The binder in this study covered a stretch of β-sheet, together with nearby loops, on a nuclear transport factor 2 family protein from Burkholderiales. That surface mixed hydrophobic and charged side chains, and the binder, a 65-residue minibinder, laid its first two helices across it.

Target sequence: MTEKEAVALLQRFSEGWNRHDVDGLMACMSPDCTYHAAAGAEKEGQSFHGEAAVRDAFVSIFEKFPDAQWRNSVHVALGNRGFSEWLFTATDRSTNSAVAVHGVDVFVLKDGKIAVKDTFRKQVLRV

Starting binder: VPEFVRLLQENIDSIPPGQLRRFLRDLPDIREIALAHARSDEERDEIEDVFEDMRERVRRAIARQ

A model of the two together, with the target as the first chain:
Amino acid sequence: MTEKEAVALLQRFSEGWNRHDVDGLMACMSPDCTYHAAAGAEKEGQSFHGEAAVRDAFVSIFEKFPDAQWRNSVHVALGNRGFSEWLFTATDRSTNSAVAVHGVDVFVLKDGKIAVKDTFRKQVLRV
Amino acid sequence: VPEFVRLLQENIDSIPPGQLRRFLRDLPDIREIALAHARSDEERDEIEDVFEDMRERVRRAIARQ
Repeated sequence: MTEKEAVALLQRFSEGWNRHDVDGLMACMSPDCTYHAAAGAEKEGQSFHGEAAVRDAFVSIFEKFPDAQWRNSVHVALGNRGFSEWLFTATDRSTNSAVAVHGVDVFVLKDGKIAVKDTFRKQVLRV
Repeated sequence: VPEFVRLLQENIDSIPPGQLRRFLRDLPDIREIALAHARSDEERDEIEDVFEDMRERVRRAIARQ
């Protein structure tokens, strides 16, 4: 996979996130994928392995943040690694509070798909 | 320095303890991506300094486990 093709994959993935298109997101993920959630998630180092667990984790994000958007995204890639940076904005459904946080995804790419999505985000005060 | 590098640097303390060794293993590849997008020797030097800081902080955090 060329660098151009890798960036295009990350762009499609990002568009899926902004459309809340779980099927589109999973089409970008490899069959034996891994998702490492951000440290600010409900647990330290929670990880999800395989399509079913990863799909459920993505669905849960949209359930918690029904208006979530990943804004101003930038995508870069080299070899089998990819990176995205973005501004996450949302309303937390459980607290009805606004969230705005800068973050990045670190990816492992395999066979034209995302094998690992590892999310890191800056800890910020609520807006 | 590319913004994604600064975001990684700022988020070091948020890396879950169980993931620190994976992050340390990933750092050389992340560094190479950042350097490939450097626009000057000065920016290259700045990127190198950021990655040295991140490596040291992660290794220190691992040692405290």

Every structure and every shift in binding described here was computed, and none was checked by experiment. Each trial mutated the binder and was compared with the reference, the best design up to that point.

## Trial 1: position 19

With Q19->T, predicted binding went down. In helix 2, Q19 had only grazed the target's A37, G45 and D118, and the variant could not be placed reliably. Threonine suits helices poorly, which may have mattered, but such faint contacts explained little.

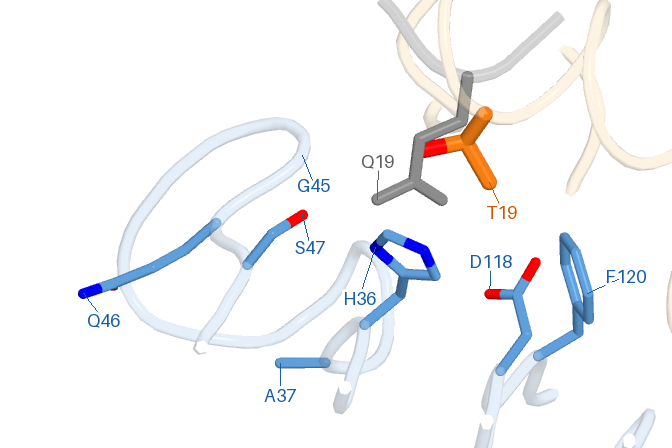
Q19->T on the reference's pose near target A37, G45 and D118, with the old side chain gray, the new one orange and the target's residues blue. Dashes in these pictures mark polar contacts in a single prediction; only those that persist from model to model count as bonds in the text.

## Trial 2: position 11

Versus the reference, N11->L was predicted to be a far stronger binder. In helix 1, asparagine had touched the target's K122 and hydrogen-bonded to its backbone. Leucine gave up that bond but nestled against V104, F120, R121 and K122, so covering this largely hydrophobic patch was apparently worth more. L11 was carried forward.

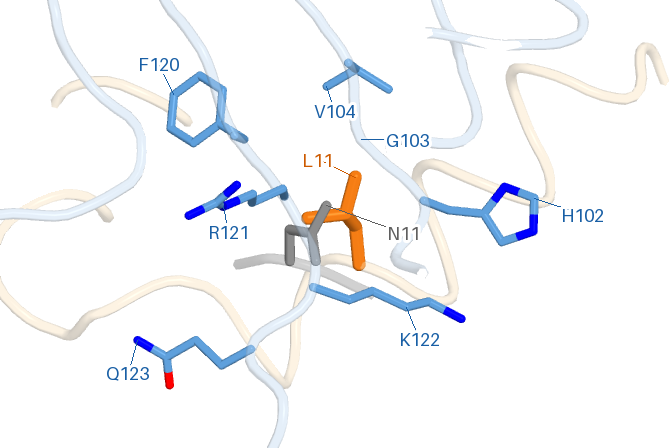
N11->L beside target V104, F120, R121 and K122.

## Trial 3: positions 7 and 19

The short version for L7->S + Q19->V: much worse predicted binding. The binder's L7 had rested on target E85, H102 and V104, and its Q19 on E44. No dependable pose emerged. Lost hydrophobic cover or a β-branched residue in helix 2 could each have been responsible.

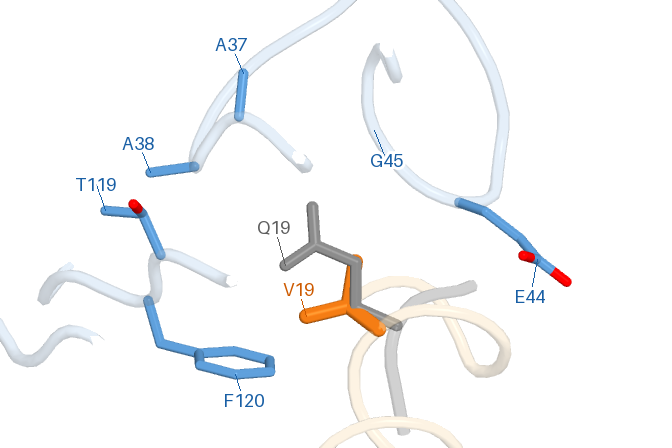
Q19->V on the reference's pose, near target E44 and G45.

## Trial 4: position 36

For A36->W, the model expected binding to fall. Like alanine, tryptophan touched the target's L78 from helix 2. It also hydrogen-bonded to the target's E3, but the binder's H37 lost its own bond to that residue. The bulky ring seemingly just displaced an existing partner.

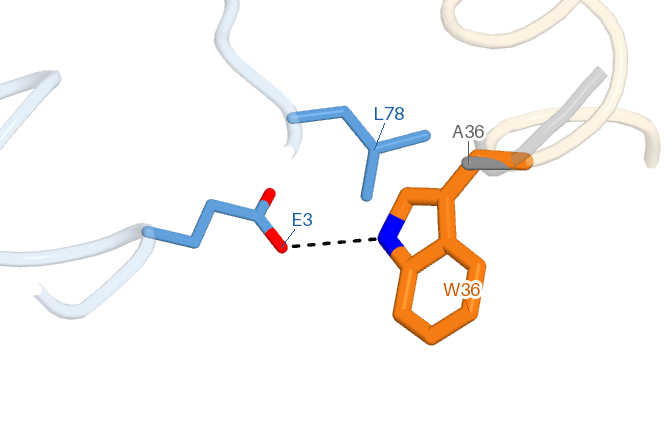
A36->W beside target E3 and L78.

## Trial 5: positions 11 and 26

Next came L11->S + D26->N, modelled as a far looser binder than the reference. Serine kept only K122 of leucine's target partners. In helix 2, asparagine replaced a salt bridge to the target's R81 with hydrogen bonds to R81 and D118. Uncovering the hydrophobic patch looked costly, though this pair alone could not assign blame.

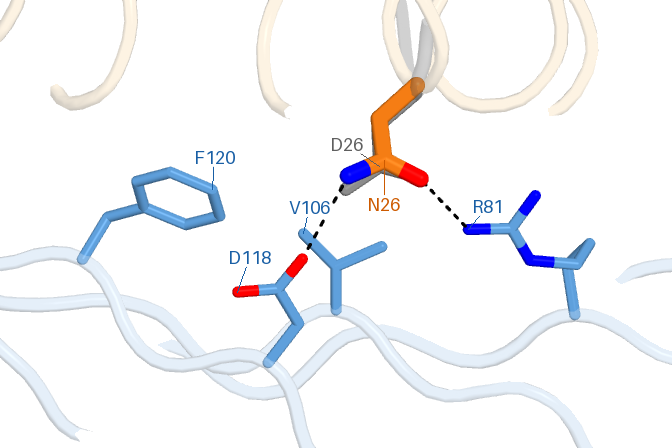
D26->N among target R81, V106 and D118.

## Trial 6: position 4

After F4->W, the modelled interface was plausibly more stable. Near the start of helix 1, phenylalanine had touched the target's F83 and E85, whereas tryptophan lay across V74, V76 and F83. The larger ring probably gained from this wholly hydrophobic footing, even though the binder's L11 lost contact with target F120. W4 joined the reference.

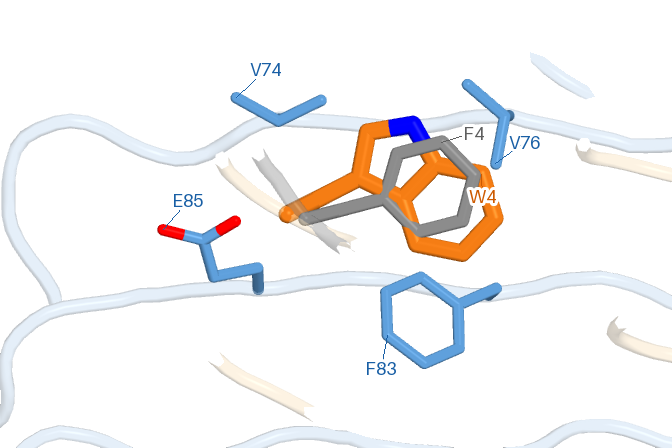
F4->W over target V74, V76, F83 and E85.

## Trial 7: positions 4 and 14

With W4->F + S14->P, predicted binding dropped sharply. Phenylalanine no longer reached the target's V74, undoing the previous gain. Proline, late in helix 1, kept serine's contact with target K122 and added Q123, but it lacks a backbone NH and may have strained the helix.

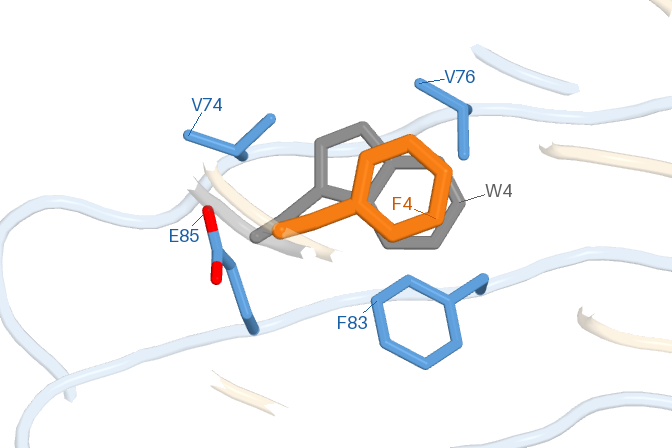
W4->F over target V74, V76, F83 and E85.

## Trial 8: position 11

Against the reference, L11->A was computed to be a much weaker binder. Alanine lost the target's V104 and R121 and merely brushed K122. Since it is nonpolar and favors helices, the likely deficit was reach: this position seemed to need a hydrophobic side chain of some size.

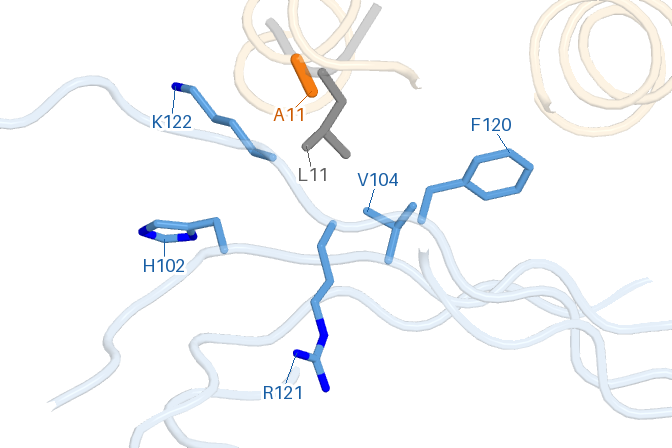
L11->A facing target V104, R121 and K122.

## Trial 9: position 26

In brief, for D26->N alone: likely better binding, by prediction. Aspartate had paired with the target's R81 but sat near the equally negative D118. Neutral asparagine hydrogen-bonded to both and kept the V106 contact, presumably relieving repulsion. N26 was kept, and the result pointed to L11->S as the liability in trial 5.

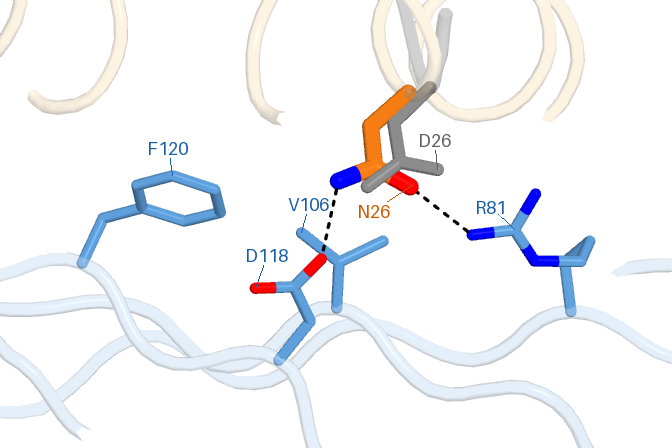
D26->N between target R81 and D118, near V106.

## Trial 10: positions 18 and 26

For G18->Y + N26->S, binding was expected to weaken. Early in helix 2, glycine had skimmed the target's E44, and tyrosine now hydrogen-bonded to the G45 backbone. However, the binder's Q19 lost its hold on E44, and serine made neither of asparagine's bonds to target R81 and D118. Either loss could have outweighed the new bond.

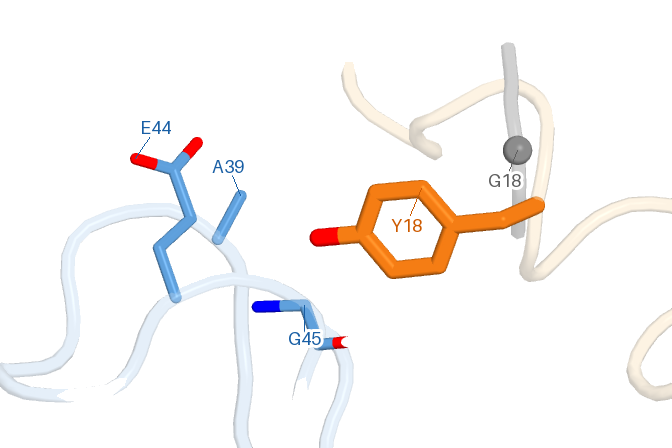
G18->Y near target A39, E44 and G45.

## Trial 11: positions 14 and 23

Here the mutations were S14->L + F23->W, and the prediction was a far looser binder. Serine had touched the target's K122, while F23, in helix 2, had leaned on its F120. Both replacements added bulk, but without a trustworthy pose the contacts offered no explanation.

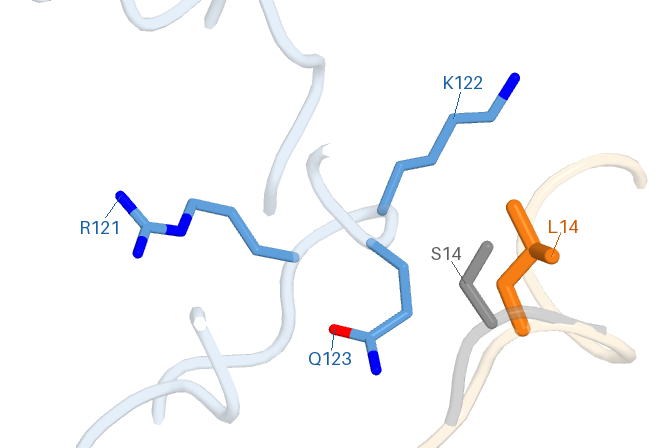
S14->L on the reference's pose, near target R121, K122 and Q123.

## Trial 12: positions 16 and 22

After P16->E + R22->E, the computed interface was plausibly less stable. In the binder's loop, E16 kept proline's contact with target A39 but came close to E44. In helix 2, arginine had formed a salt bridge with target D118 and a hydrogen bond to the T119 backbone; glutamate lost both and faced D118's negative charge. Repulsion at either site could have contributed.

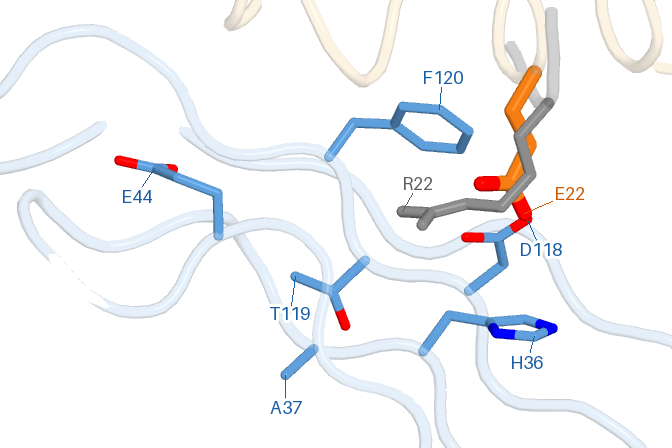
R22->E near target H36, D118, T119 and F120.

## Trial 13: positions 10 and 19

With E10->K + Q19->E, predicted binding stayed roughly put. In helix 1, lysine lost glutamate's salt bridge to the target's K122 and found no lasting partner. Position 19 exchanged its hydrogen bond to the target's E44 backbone for bonds to the A39 and G45 backbones. Either both changes mattered little or they cancelled, and the reference was retained.

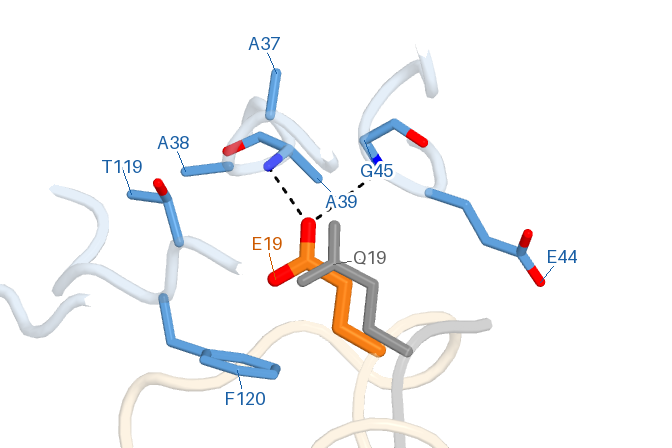
Q19->E near target A39, E44 and G45.

## Trial 14: position 14

Compared with the reference, S14->E was predicted to bind about equally well. Glutamate touched the target's K122 as serine had, but formed no salt bridge, so the opposite charge apparently bought nothing. S14 stayed.

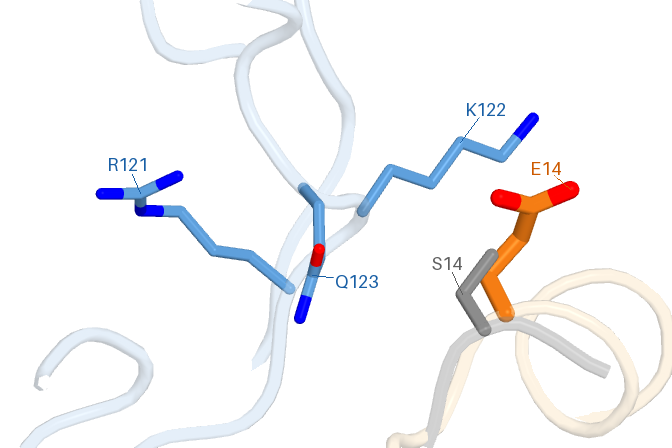
S14->E beside target K122.

## Trial 15: position 33

The short version for I33->Q: binding was predicted to be far worse. From helix 2, isoleucine had sat against the target's V76, A77, L78 and R81. The variant had no convincing pose, consistent with a polar amide being a poor match for this mostly hydrophobic site.

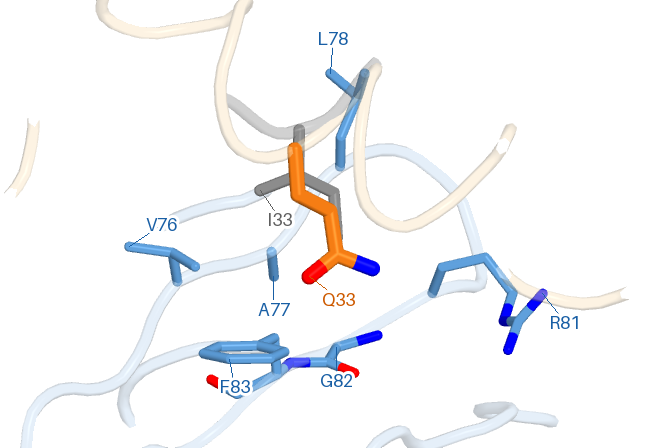
I33->Q on the reference's pose, near target V76, A77, L78 and R81.

## Trial 16: position 23

For F23->W alone, the model expected binding to fall steeply. Tryptophan kept the target's F120 and added V104, yet the binder's Q19 came away from target E44. The larger ring may have nudged helix 2 out of place, and this mutation could have accounted for the outcome of trial 11.

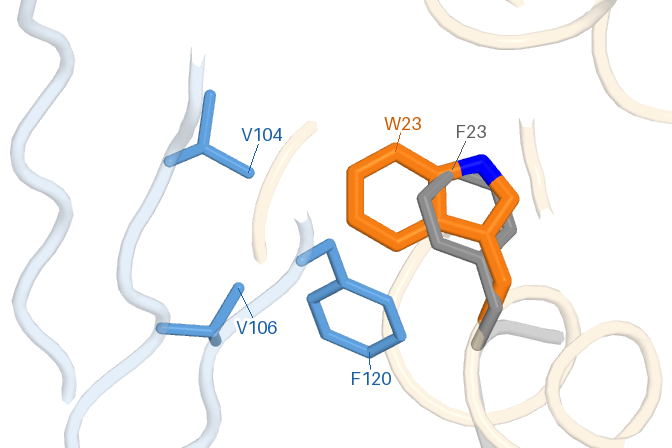
F23->W near target V104, V106 and F120.

## Trial 17: positions 7 and 29

The mutations evaluated here were L7->M + D29->A, giving a tighter predicted binder than the reference. Methionine kept leucine's contacts with the target's E85 and H102. In helix 2, alanine still touched target R81 but lost aspartate's salt bridge, while the binder's R22 gained a hydrogen bond to the target's A37 backbone. Methionine's flexibility or alanine's helix preference may have helped, but neither was tested alone. Both were kept.

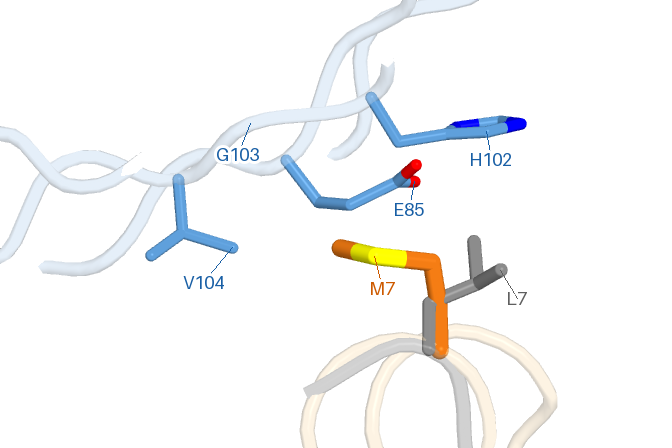
L7->M near target E85, H102 and V104.

## The resulting design

The best design overall combined F4->W + L7->M + N11->L + D26->N + D29->A. It was predicted to bind far better than the start, with a confidently modelled interface.

Final binder: VPEWVRMLQELIDSIPPGQLRRFLRNLPAIREIALAHARSDEERDEIEDVFEDMRERVRRAIARQ

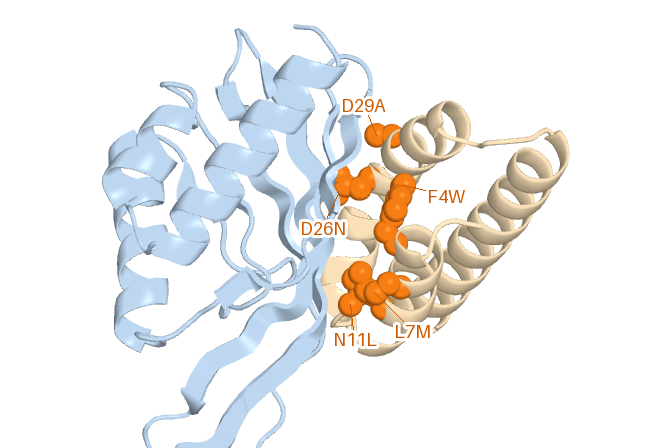
The whole final complex, with the target pale blue, the binder pale orange and the side chains that differ from the start as orange spheres.

The predictions favored hydrophobic side chains sized to their sites: tryptophan at binder position 4 over target V74, V76 and F83; leucine at 11 against V104 and F120; phenylalanine at 23 on F120; and isoleucine at 33 beside V76 and L78. Among polar contacts, they favored neutral asparagine at 26, bridging target R81 and D118. Arginine at 22 facing D118 was also preferred, as were methionine at 7 and alanine at 29, though these rested on paired mutations.

They argued against small or polar residues at binder position 11, glutamine at 33, threonine at 19, tryptophan at 23 or 36, and negative charge near the target's D118.